# Tuning a minibinder against a HotDog ACOT-type protein

A tryptophan on a β-strand, next to a helical stretch of mixed hydrophobic and charged residues, was the landmark of this site. The target was a HotDog ACOT-type domain-containing protein from Bacillales, and the binder was a helical minibinder of 91 residues.

Target sequence: MNAKPCKLSRCVKANVVLPPDTQHHHTLFGGRLMQLIDEVAVLSATRHARRPCVTASTDSVDFLSPVRVGDSICLVAYVTWTSRTSMEVFIRSTAEDLMTGERRIAAVSFQTLVAVDDNGKPMPVPEVIPETEEEEYLFKTAPMRAISRKRHRKETKELIETLTFINTNHLDVNEQLYGVVTG

Starting binder: GDRLRRARRRLAEAETAEDAAIVLYLIAYELIKRNGRMSLRDSSSALEDAEMDPDGVRAFAAQLSRGMSGEDRELFEEAVDEALRRIRRSQ

This is the structural model for those sequences.
């Protein structure tokens, strides 16, 4: 299985922001942007692996600039780093004022996707070859992000265990379980 | 070169097993970029699977060292052992 340049997984998705996509303040719903991010990330990973892919995780996303009715939102994605069966996809979301052409970064994101076979089992993917300075930087910083994702998964499991213990074996939280403290 | 020496200094300054693992991965990348003698596929999976404790990092470092020349390998293995001993004492 031969390694592939990052550019071979590059995908672009562009949309005009219309009123149904927006909130009361005429800004793009964060959920709508997240949907677009997920869609372009799956396309990018699928191009790289040439297999069906499932989303394993989404890193935190900060919305850096408002996106308004009349703007376009352009998402560019490519695979930045791989392990045996997983791919890290970088997504840059750029807003453009369609009247002036002025552009600004709305968000940057990372998603992790896993290639799967017909039985839903993880399958090997090609490695990436970073070629540009940006690609090389993202490749070299990927270990930090991977370790952070692993730590976050562990923290989430611990949180779930703690919440399960509280709800099963802890004193009643009056409004949540029974409505009235039995005193 | 200069990047390998800088990376070894970063390793000596690592405060956690996680920091050490990150620096070791970057060393492997620089060696592959320079020599083309090692695949990172197994190393990336090993990084994701490793426990971030001294024993896990030592196993990961041993895998990386197999791609190094004898002189560089010995220097890096010694630096890894020293850093991990320091990290273990601080826990």
């Amino acid at each position: 299985m031969n390694a592939k340049p990052c550019k071979l997984s590059r995908c672009v998705k562009a949309n005009v922001v219309l009123p149904p996509d927006t909130q009361h303040h005429h800004t793009l719903f964060g959920g709508r942007l997240m949907q677009l991010i997920d869609e372009v990330a799956v396309l990018s990973a699928t191009r790289h692996a040439r297999r069906p892919c499932v989303t394993a995780s989404t890193d935190s996303v900060d919305f850096l600039s408002p996106v308004r009715v009349g703007d376009s939102i352009c998402l560019v994605a490519y695979v930045t780093w791989t392990s045996r069966t997983s791919m890290e996809v970088f997504i840059r979301s750029t807003a453009e004022d369609l009247m002036t052409g002025e552009r600004r970064i709305a968000a940057v994101s990372f998603q992790t996707l896993v290639a799967v076979d017909d039985n839903g089992k993880p399958m090997p993917v090609p490695e990436v070859i970073p070629e540009t300075e940006e690609e090389e930087y993202l490749f070299k910083t990927a270990p930090m992000r991977a370790i952070s994702r692993k730590r976050h998964r562990k923290e989430t499991k611990e949180l779930i265990e703690t919440l399960t213990f509280i709800n099963t074996n802890h004193l009643d939280v009056n409004e949540q379980l029974y409505g009235v403290v039995t005193g | 070169g200069d990047r390998l020496r800088r990376a070894r200094r970063r390793l000596a300054e690592a405060e956690t097993a996680e920091d050490a693992a990150i620096v070791l991965y970057l060393i492997a990348y620089e060696l592959i970029k320079r020599n083309g003698r090692m695949s990172l596929r197994d190393s990336s999976s090993a990084l994701e699977d490793a426990e971030m404790d001294p024993d896990g990092v030592r196993a990961f470092a041993a895998q990386l060292s197999r791609g190094m020349s004898g002189e560089d390998r010995e220097l890096f293995e010694e630096a890894v052992d020293e850093a991990l001993r320091r990290i273990r004492r601080s826990q």

Structures and outcomes alike were computed, not measured, with each effect reflecting how a predicted interface was rated. Each variant was built on and compared with the working design, the best one up to that point. Swapped residues always belonged to the binder, and their contact partners to the target.

## Arg8 to Phe, Ser44 to Arg, Ser45 to Ala

The first variant had phenylalanine in place of Arg8, arginine in place of Ser44 and alanine in place of Ser45. Arg8 had no steady partner. On helix 3, Ser44 touched Trp81 and Ser83, and the two serines hydrogen-bonded to the backbone of Thr82 and Arg84, respectively.

In the prediction, this variant seemed to bind far less strongly than the starting design. No reliable pose emerged, possibly because those backbone bonds were lost.

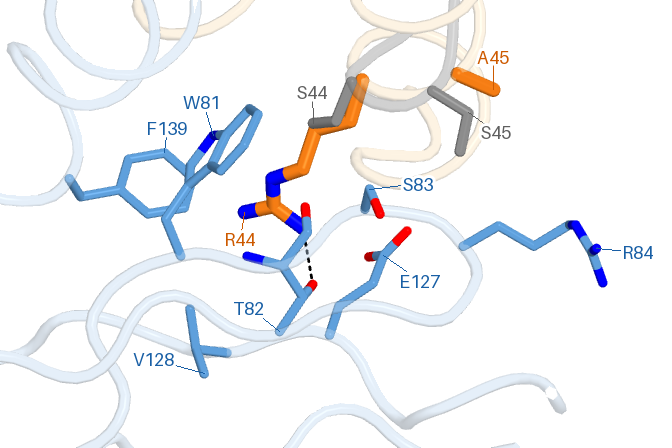
Arginine in place of Ser44 and alanine in place of Ser45 near target Trp81 and Arg84, with old side chains gray, new ones orange and target residues blue. The close-ups each come from a single predicted structure, whose polar contacts are dashed; only those that persist from model to model count as bonds in the text.

## Tyr25 to Val, Lys33 to Tyr, Leu40 to His

Next came valine in place of Tyr25, tyrosine in place of Lys33 and histidine in place of Leu40. On helix 2, Tyr25 hydrogen-bonded to Trp81 and lay against it and Pro143, while Lys33 formed a salt bridge with Glu136. Leu40 rested on Phe139.

After these swaps, predicted affinity fell sharply. The binder's placement became uncertain, and lost hydrophobic contact or charge pairing could have contributed.

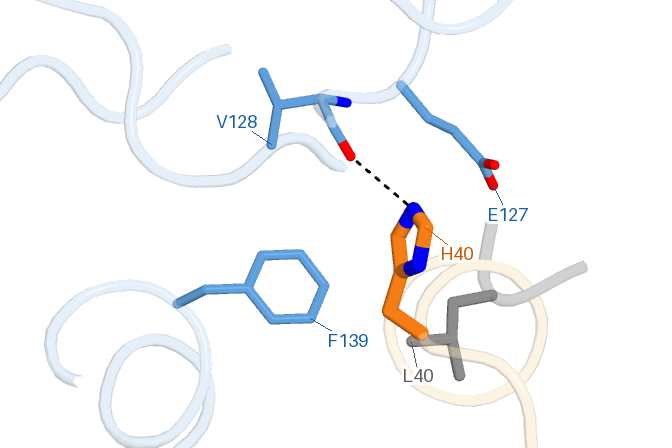
Histidine in place of Leu40, near target Glu127 and Phe139.

## Ile22 to Leu, Tyr25 to Trp, Gly67 to Ala

This variant carried leucine in place of Ile22, tryptophan in place of Tyr25 and alanine in place of Gly67. Ile22 touched Met144 and Ile147, Tyr25 met Trp81, and Gly67 had no regular contact.

The set was predicted to be very unfavorable for binding. It gave no dependable complex, hinting that shape mattered as well as hydrophobicity.

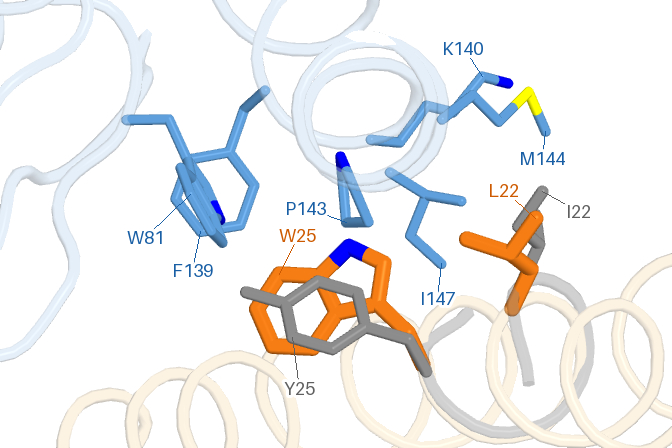
Tryptophan in place of Tyr25 and leucine in place of Ile22, near target Trp81 and Met144.

## Glu48 to Arg

Arginine went in place of Glu48 on helix 3. The glutamate lay against Trp81 and hydrogen-bonded to Ser83, while its backbone bonded to Lys150.

With arginine there, the modelled target was engaged far worse. No trustworthy pose remained, perhaps because arginine could not take over as a hydrogen-bond acceptor in this arrangement.

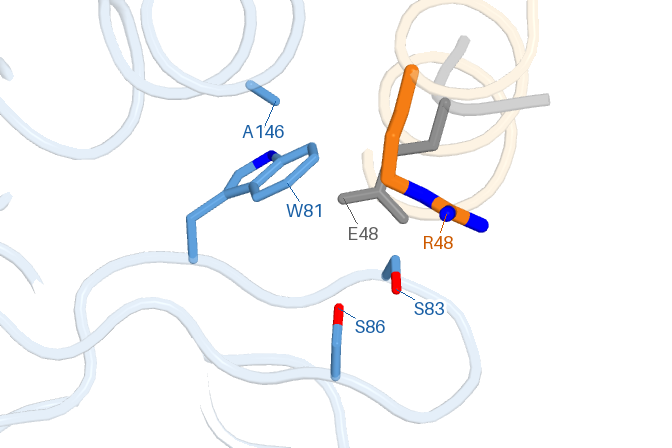
Arginine in place of Glu48, near target Trp81 and Ser83.

## Glu48 to Met

Methionine in place of Glu48 put a flexible, nonpolar side chain at the same Trp81 and Ser83 contact.

This variant seemed, by computation, to bind less strongly than the working design. Met48 touched Trp81 and Ala146 and kept its backbone bond to Lys150. The Ser83 bond vanished, however, as did binder Asp49's backbone bond to Lys150, and the added packing probably did not compensate.

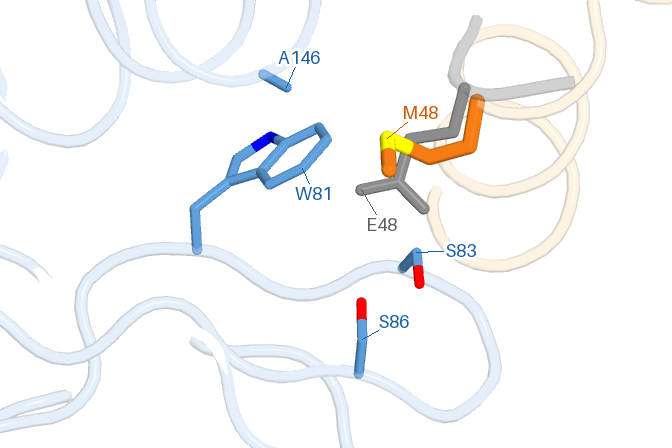
Methionine in place of Glu48, near target Trp81, Ser83 and Ala146.

## Asp81 to Glu

Glutamate in place of the binder's Asp81 lengthened a helix 5 side chain that had no steady target contact.

After the swap, predicted affinity about matched the working design's. The glutamate kept the charge and likewise found no partner, and the swap was not retained.

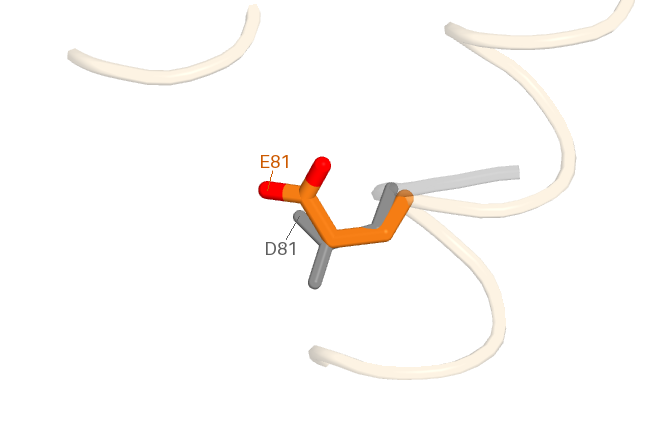
Glutamate in place of binder Asp81, with no target residue close enough to draw.

## Glu18 to Asp, Ile22 to Val, Lys33 to Leu

Helix 2 received aspartate in place of Glu18, valine in place of Ile22 and leucine in place of Lys33. Glu18 and Ile22 both touched Ile147, and salt bridges joined Glu18 to Arg151 and Lys33 to Glu136.

The combination was computed to be strongly unfavorable for binding. Its pose was unreliable; the shorter side chains may have missed their partners, and leucine cannot form a salt bridge.

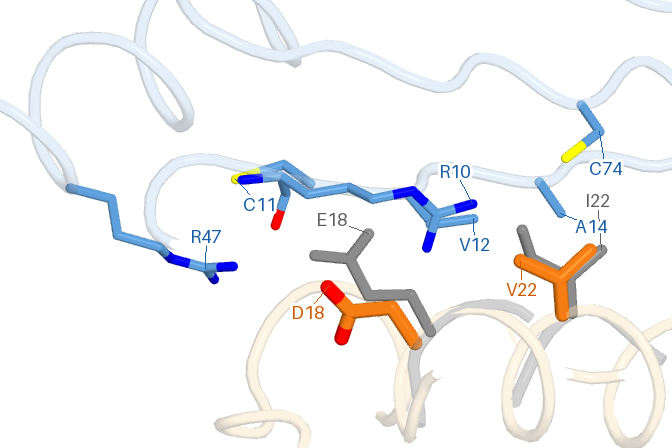
Valine in place of Ile22 and aspartate in place of Glu18, with the old binder overlaid on the new pose near target Arg10 and Val12.

## Leu26 to Tyr, Arg41 to Gln, Glu51 to Ile

Here tyrosine stood in place of Leu26, glutamine in place of Arg41 and isoleucine in place of Glu51. Leu26 leaned on Lys140, Arg41 hydrogen-bonded to Glu127 and the Val125 backbone, and Glu51 grazed Lys150.

With these in place, predicted engagement was far worse. The binder had no convincing placement, conceivably because glutamine lacked arginine's reach and charge.

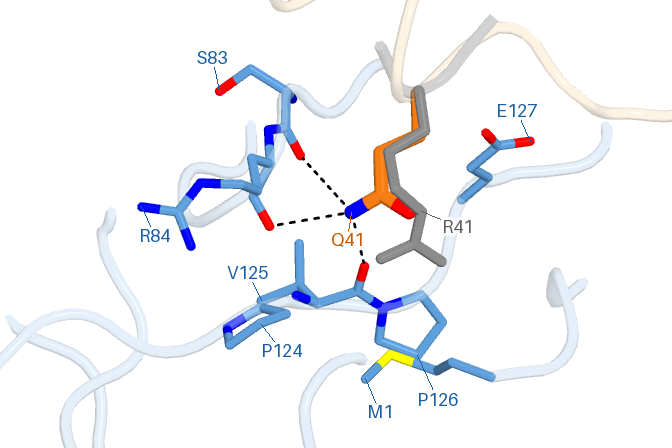
Glutamine in place of Arg41, near target Val125 and Glu127.

## Glu18 to Asn, Tyr25 to Glu, Glu51 to Lys

The swaps were asparagine in place of Glu18, glutamate in place of Tyr25 and lysine in place of Glu51. The old partners included Arg151, Trp81 and, marginally, Lys150, respectively.

The modelled variant seemed to bind far more weakly. Its position was poorly defined, plausibly because a salt bridge and an aromatic contact went together.

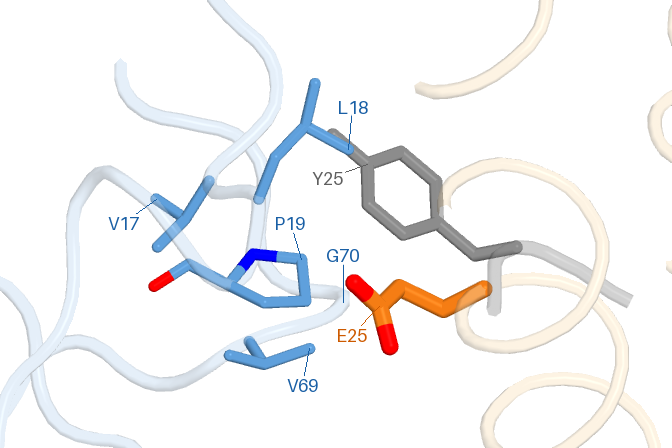
Glutamate in place of Tyr25, with the old binder overlaid on the new pose near target Leu18 and Pro19.

## Tyr25 to Leu, Leu26 to Glu, Ser44 to Phe

This variant put leucine in place of Tyr25, glutamate in place of Leu26 and phenylalanine in place of Ser44. Tyr25 and Ser44 had both touched Trp81, and Leu26 had touched Lys140.

Afterward, the binder showed a large computed loss in affinity. No credible pose was found, and crowding by phenylalanine was one possible cause.

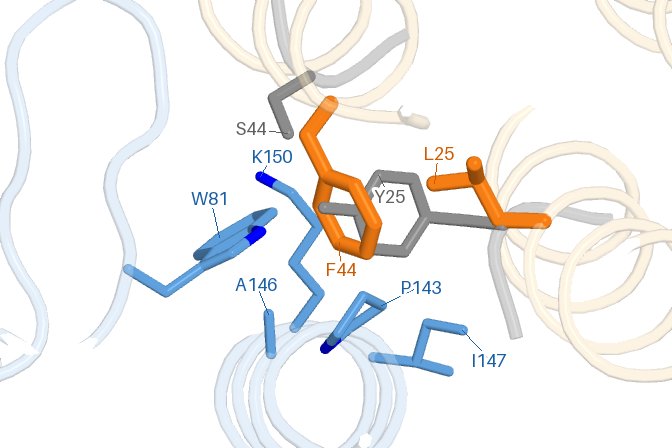
Phenylalanine in place of Ser44 and leucine in place of Tyr25, with the old binder overlaid on the new pose near target Trp81 and Pro143.

## Lys33 to Met, Glu48 to Arg, Ala50 to Pro

Methionine in place of Lys33 came with arginine in place of Glu48 and proline in place of Ala50. Lys33 had paired with Glu136, Glu48 with Ser83, and the loop backbone of Ala50 with Lys150.

These swaps were predicted to be highly unfavorable for binding. The pose was uncertain, as with Arg48 alone, so little could be inferred about the other two.

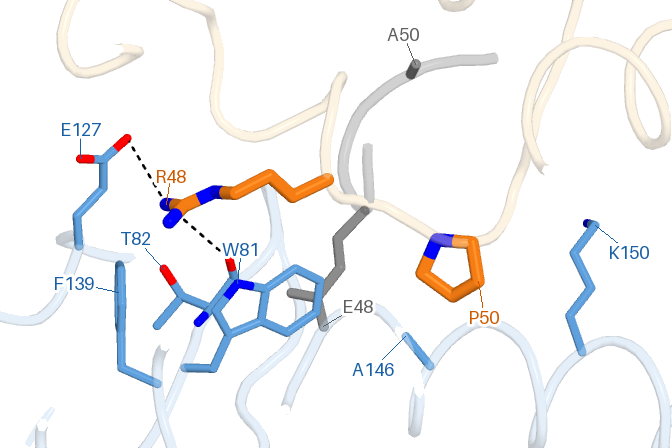
Arginine in place of Glu48 and proline in place of Ala50, with the old binder overlaid on the new pose near target Trp81 and Lys150.

## Tyr25 to Phe, Asp49 to Gly, Ala50 to Pro

Next were phenylalanine in place of Tyr25, glycine in place of Asp49 and proline in place of Ala50. Tyr25 had hydrogen-bonded to Trp81, and the other two to Lys150 through their backbones.

With this trio in place, the target was predicted to be engaged far worse. No firm pose resulted, which might have reflected the missing hydroxyl or a reshaped end of helix 3.

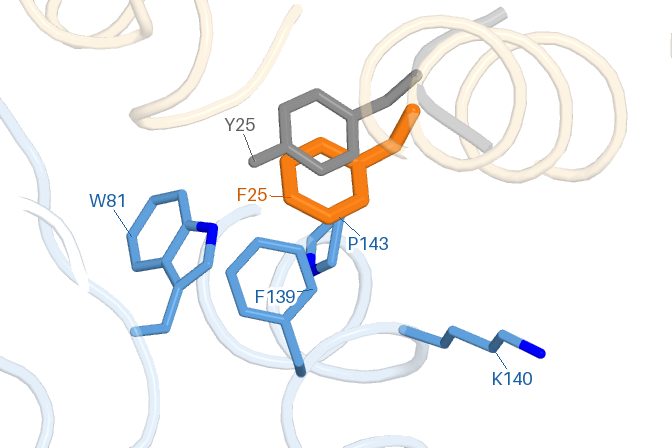
Phenylalanine in place of Tyr25, near target Trp81 and Pro143.

## Tyr29 to Trp, Ser44 to Val, Glu48 to Leu

This set had tryptophan in place of Tyr29, valine in place of Ser44 and leucine in place of Glu48. Tyr29 lay against Phe139 and Lys140 and hydrogen-bonded to Glu136, while the others bonded to Thr82 and Ser83.

The variant seemed to bind far less strongly in the model. Its contacts were unreliable, though added bulk and lost polar groups were reasonable suspects.

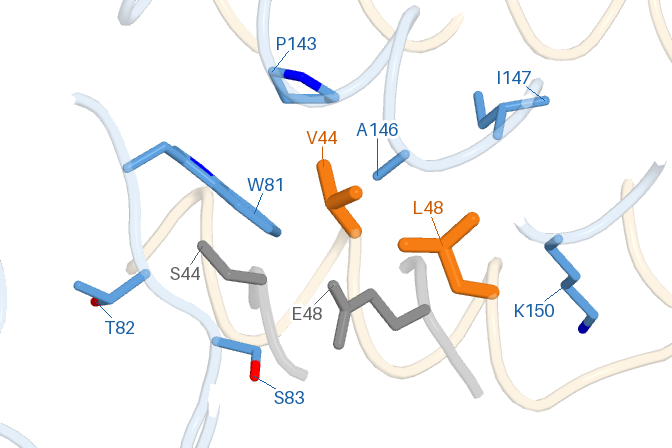
Leucine in place of Glu48 and valine in place of Ser44, near target Trp81, Thr82 and Ser83.

## Glu48 to Arg, Phe60 to Met, Ser65 to Arg

Arginine in place of Glu48, beside Trp81 and Ser83, was joined by methionine in place of Phe60 and arginine in place of Ser65. Those two helix 4 residues had no steady partners.

After these swaps, the binder showed a predicted gain in affinity and became the working design. The pose shifted, and Arg48 touched only Trp81. Binder Tyr25 left Trp81 to pack against Lys140 and bond to its backbone, Leu26 gained Met144, and Ile22 lost Ile147.

Since Arg48 alone had fared badly, one or both helix 4 swaps presumably helped indirectly, as neither made steady target contact.

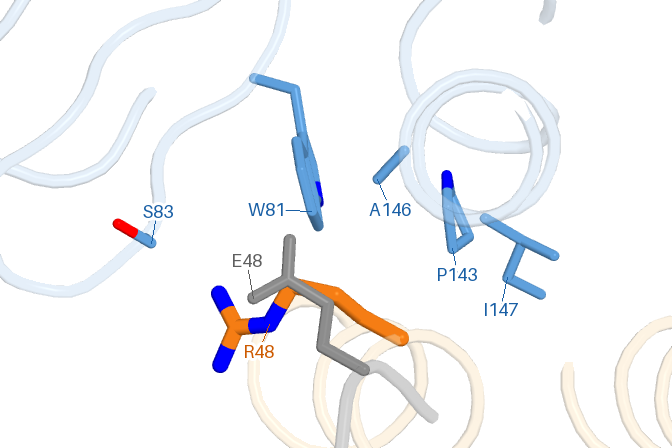
Arginine in place of Glu48, with the old binder overlaid on the new pose near target Trp81 and Pro143.

## Ala21 to Val, Arg48 to Glu, Ala50 to Val

Valine went in place of both Ala21 and Ala50, neither then in steady contact, and glutamate in place of Arg48, which rested on Trp81.

The set was computed to be very unfavorable for binding. Val21 only brushed Ile147, Val50 brushed Lys150, and Glu48 did not regain its Ser83 bond. Binder Ser44 also lost contact with Pro143, suggesting a looser fit of helix 3.

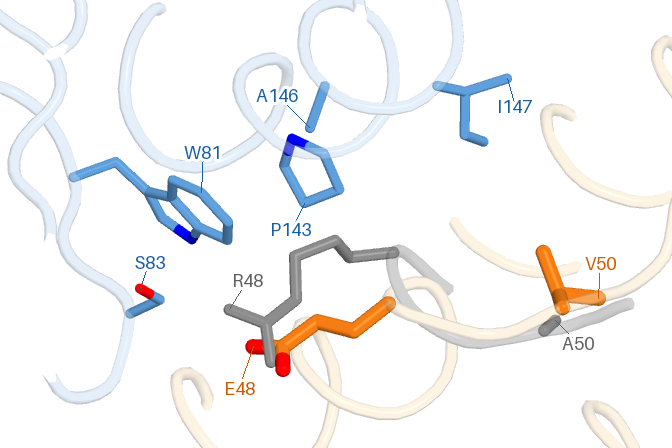
Glutamate in place of Arg48 and valine in place of Ala50, near target Trp81 and Ser83.

## Ser43 to Ala

Alanine in place of Ser43 removed a helix 3 hydroxyl that had no regular target partner.

With alanine there, the modelled target was engaged better, and the swap was kept. Ala43 made no steady contact either, and binder Tyr29 lost its bond to Glu136, so the contacts did not explain the gain. Alanine's preference for helices may have helped.

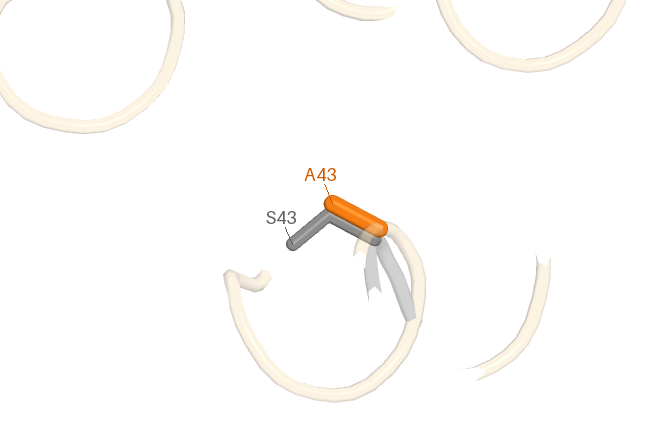
Alanine in place of Ser43, with no target residue near enough to show.

## Ser44 to Gly, Arg48 to Met, Asp81 to Glu

This variant had glycine in place of Ser44, methionine in place of Arg48 and glutamate in place of binder Asp81. By then Ser44 hydrogen-bonded to target Trp81 and touched Pro143, Arg48 lay across both and Ala146, and Asp81 remained partnerless.

It seemed from the prediction to bind more strongly, and all three swaps were kept. Met48 covered the same patch, Gly44 only skimmed it, Glu81 found no partner, and binder Tyr25 and Leu26 lost Met144. Methionine may have suited the nonpolar patch better than arginine in the shifted pose, but no swap could be credited alone.

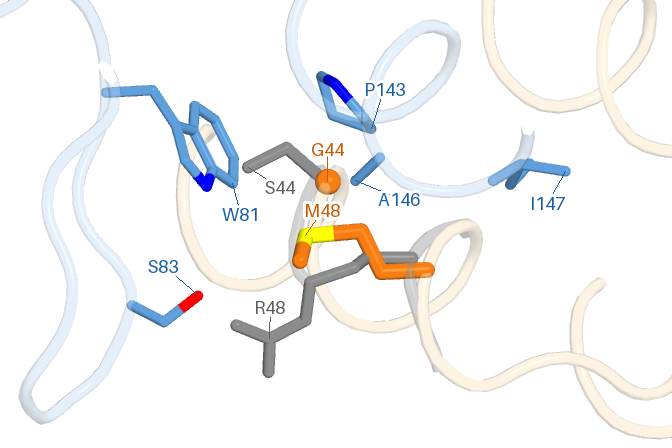
Methionine in place of Arg48 and glycine in place of Ser44, near target Trp81, Pro143 and Ala146.

## The resulting design and what the target favored

The best design overall carried Ala43, Gly44, Met48, Met60, Arg65 and Glu81. It had a confidently modelled interface and was predicted to bind far better than the start.

Final binder: GDRLRRARRRLAEAETAEDAAIVLYLIAYELIKRNGRMSLRDAGSALMDAEMDPDGVRAMAAQLRRGMSGEDRELFEEAVEEALRRIRRSQ

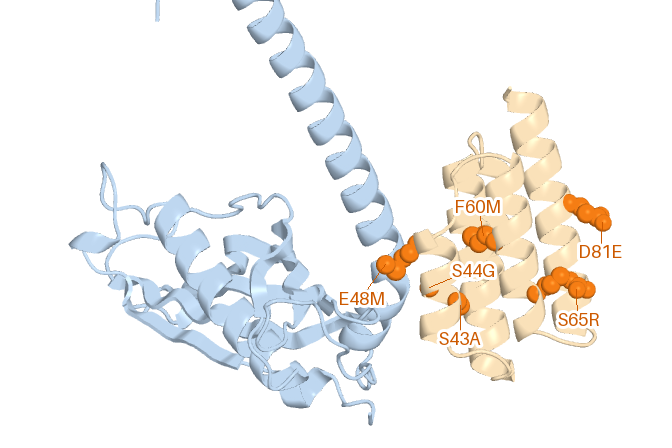
The whole final complex, with the target pale blue, the binder pale orange and side chains that differ from the start as orange spheres.

The predictions favored a nonpolar center, with binder Met48 over target Trp81, Pro143 and Ala146, and binder Ile22, Leu47 and Met52 along the target's Met144 and Ile147 patch. The binder's aromatic Tyr25 and Tyr29 and aliphatic Leu26 and Leu40 covered target Phe139, Lys140 and Pro143. Complementary charges ringed this center, with binder Glu18, Glu30, Lys33 and Arg41 pairing with target Arg151, Lys140, Glu136 and Glu127, respectively.

They disfavored replacing binder Tyr25, enlarging position 44 and disturbing the salt bridges, although those lessons all came from combined swaps. Position 48 depended on context: methionine and arginine each lowered predicted binding alone, and were favored only alongside other changes.